Designing a nanobody against a bacterial toxin

The target, a bacterial toxin: MKVHKSALKHGIPEEDSIYAATWALWIEDLDEDSPARQLRLGFDQSGRLLEIVLLVFDSGNELIIHSMKARPHMKNLLP

The starting nanobody, numbered sequentially along its chain: EVQLVESGGGVVQPGGSLRLSCVASRIGFDQELIAWYRQTPGNQRDWLATIEDDEDTEYADSVKGRFTVSRDNAKNTVYLQMNSLRPEDTALYYCRDIEYEYWGQGTLVTVSS

Structure prediction before any mutation:
């Protein structure tokens, strides 16, 4: 799992983004296109809920392209 | 507004090669995460390849080994080198900026004897 620099623009450290994406509580495909684009919601190690977008390639490699503190309405997706 | 512009399409015989280019319409817009797609009428578009600004690449299994994506950062240009072309590669080819969701209008590639 790699973090693209576009995912750093909201000040979320790479380590926190990887942790939240790895242990995500919610995973949803955002479209039917390829490479697969997923929304993931997960907590970082400091307890922030992160809103993450990542790509999944045919190789199985994953690239985080967006990471930010989750917008308030996103909590409604959590189980 | 930014538009991506594809070029380099044309008619080529089976087994031939073409090199496509993708540039941004606005000076100063950096192409940091670019993907190539193709589409035939009545079908969903096919993802082909993705390249990052650090030149890390990913390929669809269907074109791996025949197509190579590359970039020239000095020219802010992304390329798709297509080798061993087949009639089924005939399509409209697009580049896409995945980060900002910009698309080009496409360049037509026709593979025919």
């Amino acid at each position: 799992m790699k973090v693209h620099k576009s995912a750093l623009k909201h000040g979320i450290p790479e380590e926190d983004s990887i942790y939240a994406a790895t242990w995500a509580l919610w995973i949803e495909d955002l479209d039917e296109d390829s490479p697969a684009r997923q929304l993931r919601l997960g907590f970082d190690q400091s307890g922030r809920l992160l809103e993450i977008v990542l790509l999944v390639f045919d190789s199985g490699n994953e690239l985080i392209i967006h990471s930010m503190k989750a917008r308030p309405h996103m909590k409604n997706l959590l189980p | 507004e930014v538009q991506l512009v594809e070029s380099g399409g044309g008619v080529v015989q089976p087994g031939g090669s073409l090199r496509l280019s993708c540039v941004a319409s606005r000076i100063g817009f950096d192409q940091e995460l670019i993907a190539w797609y193709r589409q035939t009428p009545g079908n969903q578009r096919d993802w082909l390849a993705t390249i990052e600004d650090d030149e890390d690449t990913e390929y669809a299994d269907s074109v791996k080994g025949r197509f190579t994506v590359s970039r020239d950062n000095a020219k802010n240009t992304v390329y798709l080198q297509m080798n061993s072309l087949r009639p089924e590669d005939t399509a409209l080819y697009y580049c896409r900026d995945i980060e900002y969701e910009y698309w080009g209008q496409g360049t037509l590639v026709t593979v025919s004897s």

All the structures and binding outcomes here come from computation, and none has been measured.

Problem: What happens when the nanobody's CDR2 takes Asp53 to Ser, Asp56 to Phe and Thr57 to Ile?

Solution: The modelled interaction gets weaker, so the starting design remains the current lead. Ser53 loses a hydrogen bond to toxin His4 and a salt bridge to toxin Lys5. Phe56 trades a salt bridge with toxin Lys2 for packing against the toxin's Lys2, Phe57 and Leu63, while position 57 has no lasting contact either way. The lost charge pairs may outweigh the new packing.

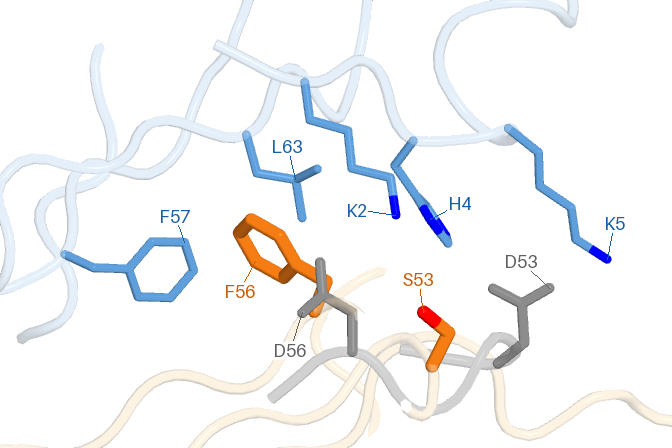
Asp56 to Phe and Asp53 to Ser near toxin Lys2, His4, Lys5 and Phe57, with old side chains gray, new ones orange and toxin residues blue. The close-ups each come from a single predicted structure, whose polar contacts are dashed; only those that persist from model to model count as bonds in the text.

Problem: How does the nanobody fare with Glu32 to Leu in CDR1, Asp53 to Pro in CDR2 and Glu101 to Asp in CDR3?

Solution: Its modelled interaction weakens, and the changes are dropped. Both salt bridges to toxin Lys5 disappear, although Pro53 rests against toxin His4. The shorter Asp101 also loses the bridge to toxin Arg37. New hydrogen bonds from CDR3 apparently fail to compensate.

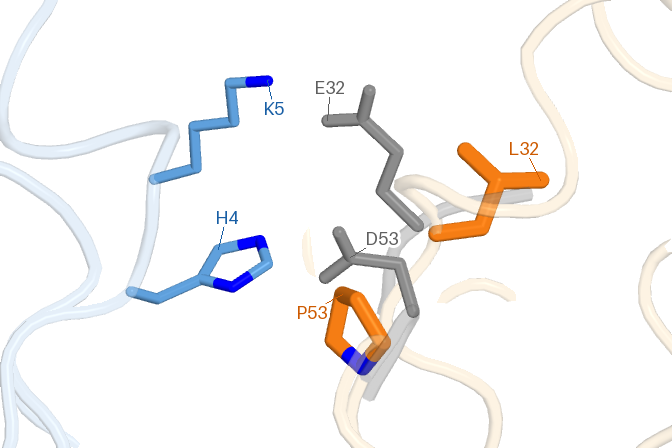
Asp53 to Pro and Glu32 to Leu beside toxin His4 and Lys5.

Problem: What follows from Asp56 to Phe in CDR2, with Ile98 to Leu and Glu99 to Val in CDR3?

Solution: The modelled interaction gets stronger, making this the current lead. Phe56 again exchanges its salt bridge for packing on toxin Lys2, Phe57 and Leu63. Leu98 keeps the contact with toxin Leu55, reaches toxin Pro35 and adds a backbone hydrogen bond to toxin Arg37. Val99 lies against toxin Ser6, as glutamate did. Broader nonpolar contact plausibly helps, though no single change can take the credit.

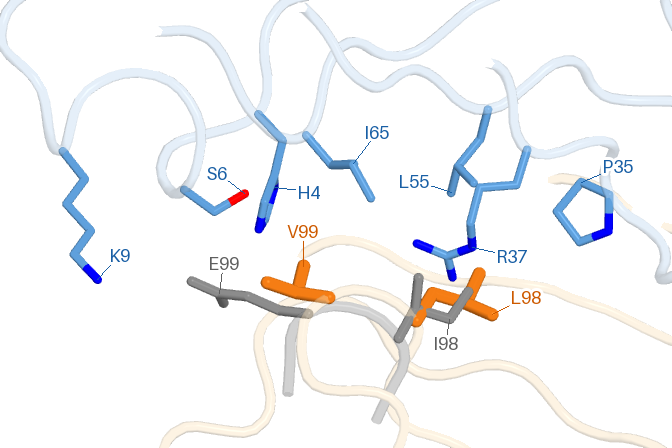
Ile98 to Leu and Glu99 to Val with toxin Ser6, Pro35, Arg37 and Leu55.

Problem: What do Thr50 to Leu, Phe56 to Trp and Glu101 to Thr do to the current lead?

Solution: They make the modelled interaction much weaker and are discarded. Leu50 and Trp56 touch the same toxin residues as their predecessors, Phe57 among them, while Thr101 only grazes toxin Arg37. Nanobody Glu52 loses its hydrogen bond to toxin His4. Crowding by the larger side chains is possible, but the contacts hardly explain so large a fall.

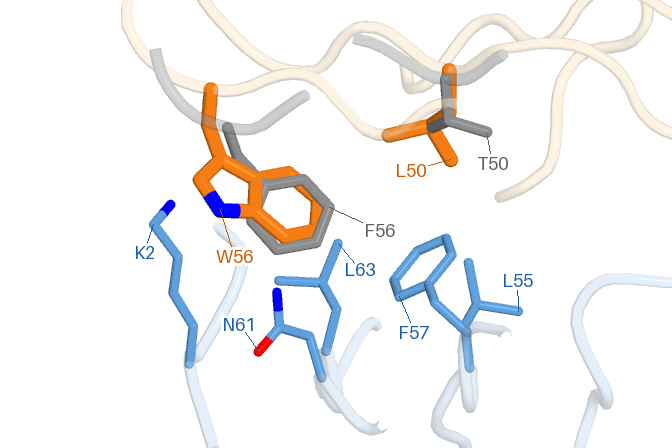
Phe56 to Trp and Thr50 to Leu near toxin Lys2, Phe57 and Leu63.

Problem: How does a design with Glu52 to Val, Val99 to Asn and Glu101 to Asp compare?

Solution: Its modelled interaction is weaker than the current lead's. Val52 meets toxin Leu63 but gives up a salt bridge to toxin Lys2 and a hydrogen bond to toxin His4. Polar Asn99 only brushes toxin Ser6, where valine packed. Asp101 forms a salt bridge with toxin Arg37, seemingly too little to offset the losses.

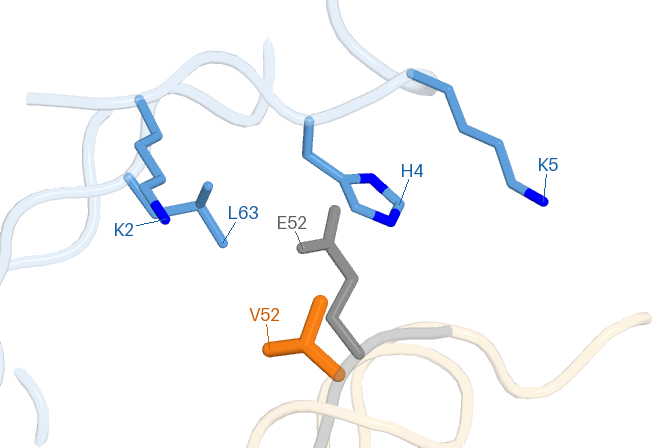
Glu52 to Val among toxin Lys2, His4, Lys5 and Leu63.

Problem: What comes of Leu33 to Ile in CDR1, Thr50 to Ser and Leu98 to Tyr?

Solution: The modelled interaction weakens sharply, and the current lead stands. The old side chains packed on the toxin: Leu33 on Leu63, Thr50 on Phe57, and Leu98 on Pro35 and Leu55. The new design cannot be placed reliably, so there are no contacts to compare.

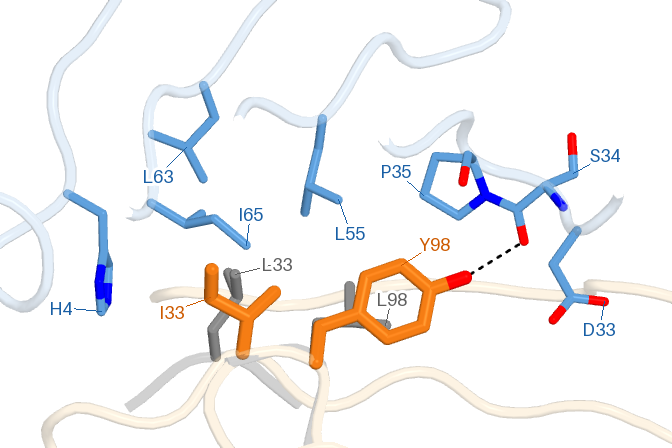
Leu98 to Tyr and Leu33 to Ile with toxin His4, Pro35, Leu55 and Leu63.

Problem: What is the effect of Glu32 to Asn, Glu52 to Met and Leu98 to Val?

Solution: A far weaker modelled interaction results, and none is kept. Position 32 remains marginal. Met52 packs on toxin His4 and Leu63 but lacks glutamate's polar bonds. Val98 retains the backbone hydrogen bond to toxin Arg37, yet appears too short to reach toxin Pro35 and Leu55.

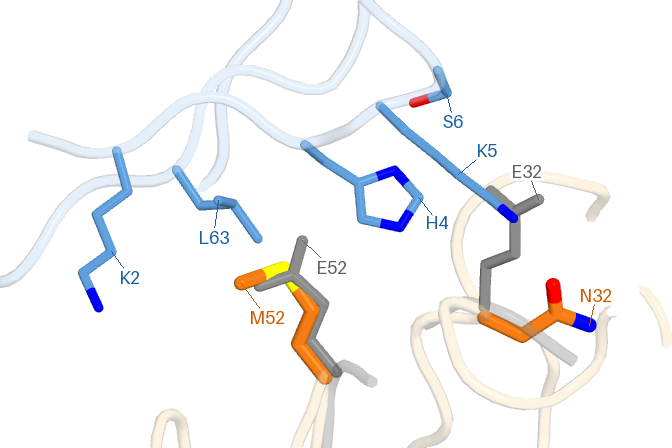
Glu52 to Met and Glu32 to Asn near toxin Lys2, His4 and Leu63.

Problem: What happens with Glu58 to Asp alone, in CDR2?

Solution: The modelled interaction gets weaker, so glutamate stays. Aspartate still hydrogen bonds to toxin Ser59 and Asn61 but no longer packs against toxin Phe57 and Asn61. Glutamate's extra methylene probably lets it do both jobs.

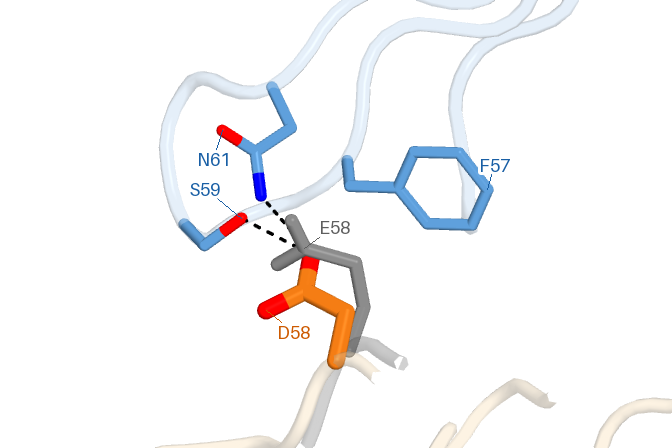
Glu58 to Asp beside toxin Phe57, Ser59 and Asn61.

Problem: How does the current lead respond to Glu52 to Gln, Leu98 to Lys and Glu101 to Asp?

Solution: The modelled interaction becomes much weaker, and the design is set aside. No trustworthy binding arrangement emerges. Gln52 lacks the charge that paired with toxin Lys2, and Lys98 puts a charge where leucine met nonpolar toxin Pro35 and Leu55, but blame remains a guess.

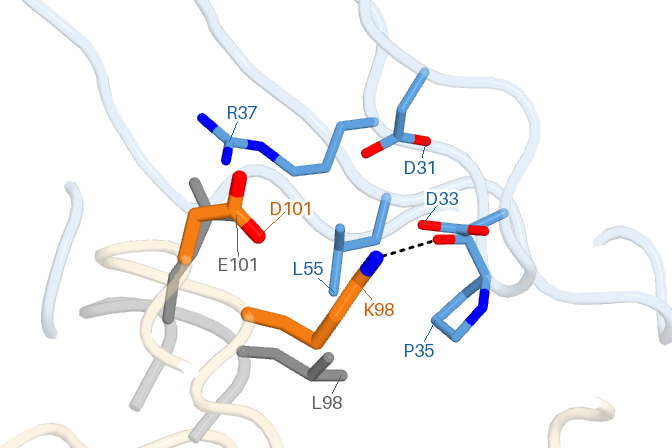
Leu98 to Lys and Glu101 to Asp near toxin Pro35, Arg37 and Leu55.

Problem: What does Glu58 to Gly do by itself?

Solution: It greatly weakens the modelled interaction and is rejected. Without a side chain, position 58 loses its hydrogen bonds to toxin Ser59 and Asn61 and all its packing. Nanobody framework residue Trp47 also loses toxin Pro35 and Phe57, suggesting that Glu58 steadies the surrounding interface.

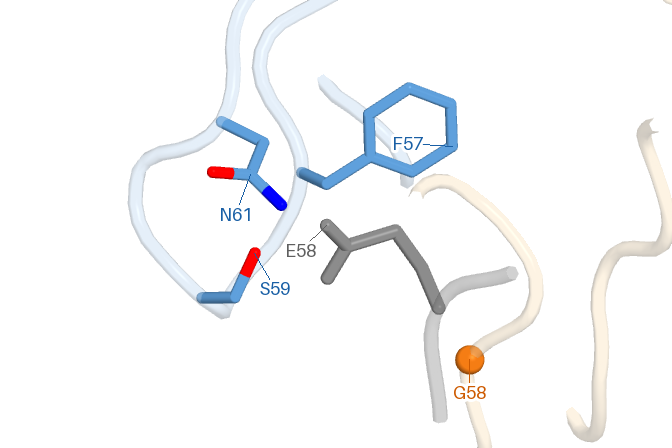
Glu58 to Gly beside toxin Phe57, Ser59 and Asn61.

Problem: Where do Glu32 to Tyr, Phe56 to Glu and Glu58 to Arg leave the design?

Solution: The modelled interaction is far weaker, leaving the current lead in place. Tyr32 gains packing on toxin His4 and Lys5, while Glu56 swaps aromatic packing for a salt bridge to toxin Lys2. Arg58 still touches toxin Phe57, but loses the hydrogen bonds to toxin Ser59 and Asn61 and brings positive charge near toxin Lys2, which is probably unfavorable.

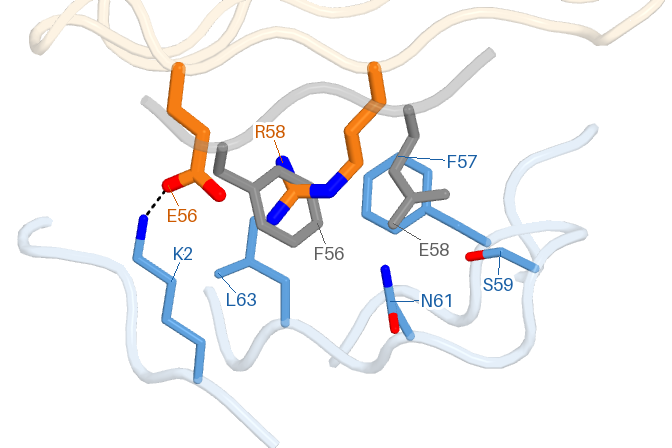
Glu58 to Arg and Phe56 to Glu with toxin Lys2, Phe57, Ser59 and Asn61.

Problem: What is the result of Leu98 to Tyr on its own?

Solution: The modelled interaction weakens greatly, so leucine stays. Tyrosine still packs on toxin Pro35 and Leu55, but the backbone hydrogen bond to toxin Arg37 goes, as does nanobody Glu101's packing on that arginine. The bulky ring may push CDR3 out of position.

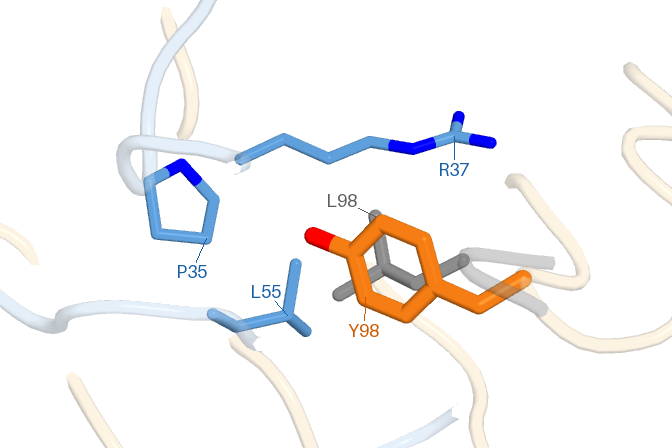
Leu98 to Tyr near toxin Pro35, Arg37 and Leu55.

Problem: What follows from the single change Leu33 to Val?

Solution: A stronger modelled interaction makes this the current lead. Valine keeps the contact with toxin Leu63 and adds toxin His4. Nanobody Glu52 now touches toxin Leu63 too, although nanobody Val99 slips off toxin Ser6. The smaller side chain may let this region settle closer.

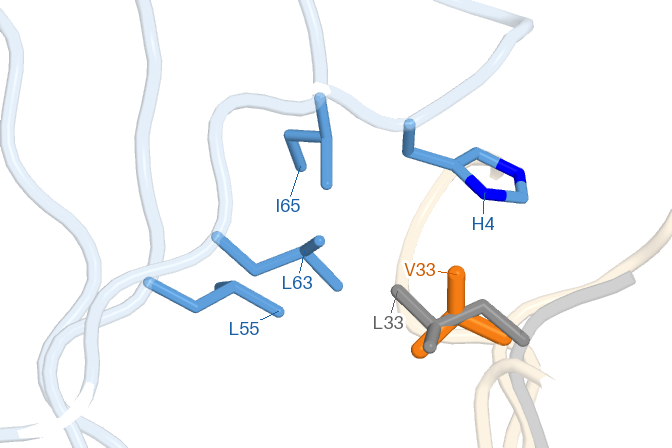
Leu33 to Val with toxin His4, Leu55, Leu63 and Ile65.

Problem: What do Asp30 to Ser, Glu32 to Ile, Glu52 to Ala and Glu101 to Asn do together?

Solution: The modelled interaction strengthens, and all four pass into the current lead. Ser30 and Ile32 only skim toxin His4. Ala52 gives up glutamate's packing and its salt bridge to toxin Lys2, but makes a backbone hydrogen bond to toxin His4. Asn101 still packs on toxin Arg37, losing a salt bridge there but also removing a like charge near toxin Asp31. Nanobody Arg96 and Arg45 gain salt bridges to toxin Asp31 and Asp33, respectively. Shedding negative charge may ease the approach to these acids, though the changes are not separated.

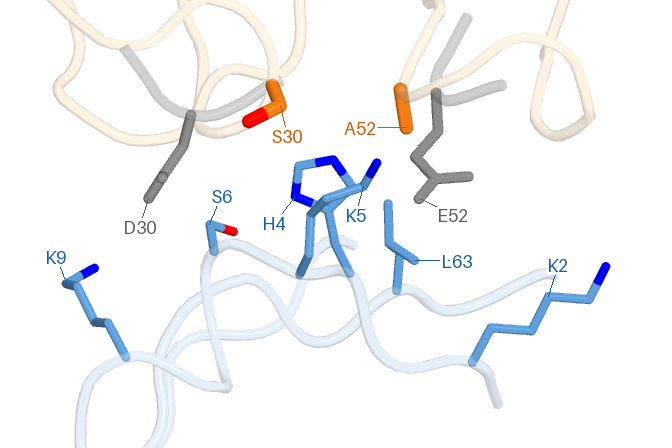
Glu52 to Ala and Asp30 to Ser near toxin Lys2, His4 and Lys5.

Problem: How does the current lead fare with Thr50 to Leu, Ala52 to Asn and Glu58 to Asn?

Solution: Its modelled interaction gets much weaker, and the changes are dropped. These CDR2 positions engaged toxin His4, Phe57, Ser59 and Asn61. With all three altered, the predicted complex is too uncertain to show which change matters.

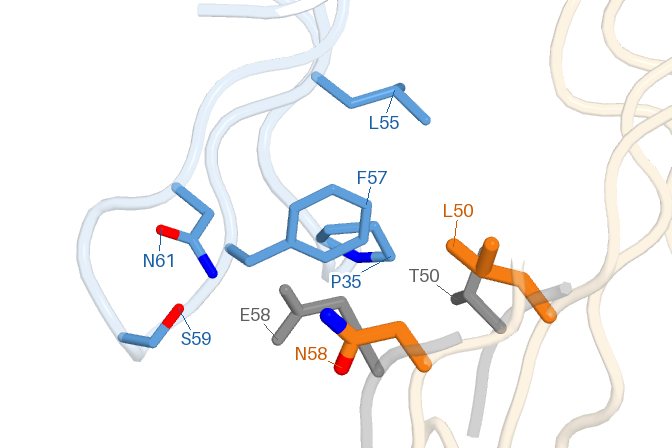
Glu58 to Asn and Thr50 to Leu with toxin Phe57, Ser59 and Asn61.

Problem: What does Asp53 to Ser do alone?

Solution: The modelled interaction is about the same, and the current lead is retained. By now Asp53 only grazes toxin His4, and serine makes no lasting contact, so there seems little to lose.

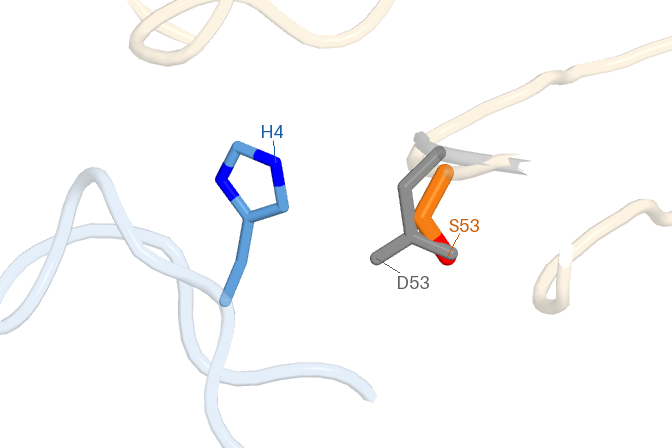
Asp53 to Ser near toxin His4.

Problem: What happens with Val33 to Leu?

Solution: The modelled interaction gets weaker, so valine stays. Leucine adds toxin Leu63 to the contact with toxin His4, and nanobody Asp53 gains polar bonds. However, nanobody Ala52 loses its backbone hydrogen bond to toxin His4, and nanobody Phe56 and Val99 lose toxin Lys2 and Ile65, respectively. The extra bulk may displace its neighbors.

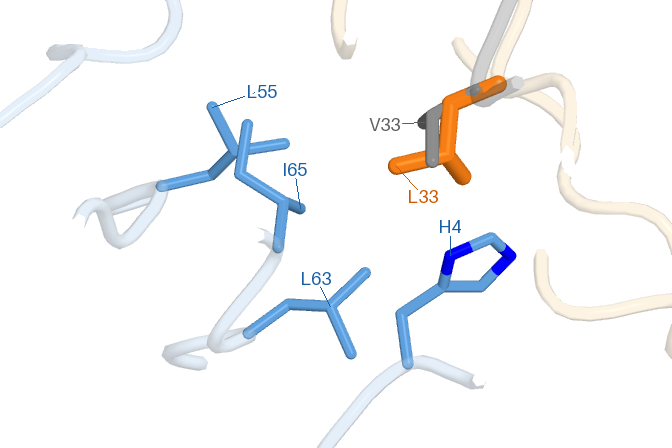
Val33 to Leu with toxin His4, Leu55, Leu63 and Ile65.

The best design carries Asp30 to Ser, Glu32 to Ile, Leu33 to Val, Glu52 to Ala, Asp56 to Phe, Ile98 to Leu, Glu99 to Val and Glu101 to Asn. Its modelled interaction is far stronger than the starting design's, and its interface is confidently predicted.

Its sequence: EVQLVESGGGVVQPGGSLRLSCVASRIGFSQIVIAWYRQTPGNQRDWLATIADDEFTEYADSVKGRFTVSRDNAKNTVYLQMNSLRPEDTALYYCRDLVYNYWGQGTLVTVSS

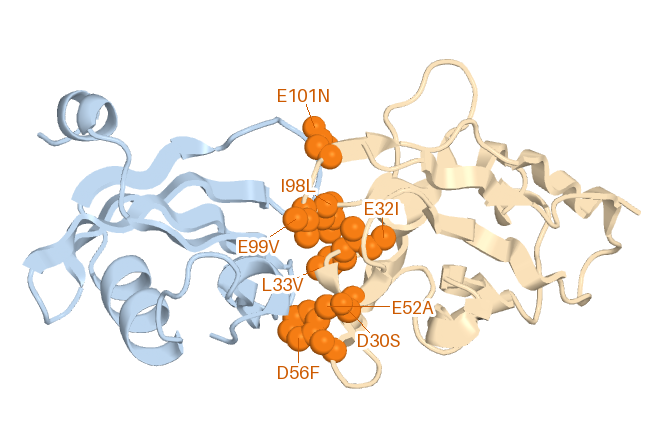
The whole final complex, with the toxin pale blue, the nanobody pale orange and side chains that differ from the start as orange spheres.

The predictions favor a binder that covers the toxin's nonpolar strand residues with well-sized side chains. Nanobody Trp47, Thr50, Phe56 and Glu58 surround toxin Phe57, with Glu58 also hydrogen bonding to toxin Ser59 and Asn61. Leu98 covers toxin Pro35 and Leu55 while its backbone holds toxin Arg37, and Val99 meets toxin Ser6 and Ile65. Small Val33 and Ala52 sit at toxin His4. At the edge, nanobody Tyr37 hydrogen bonds to toxin Ser34, and Arg45 and Arg96 pair with toxin Asp33 and Asp31.

Single changes give the firmest predicted preferences: keep glutamate at nanobody position 58 rather than shortening it, choose leucine over tyrosine at 98, and choose valine over leucine at 33. Combined changes argue more tentatively against leucine at 50, tryptophan at 56, and valine or lysine at 98. Salt bridges to toxin Lys2 and Lys5 appear dispensable once the rest of the interface fits.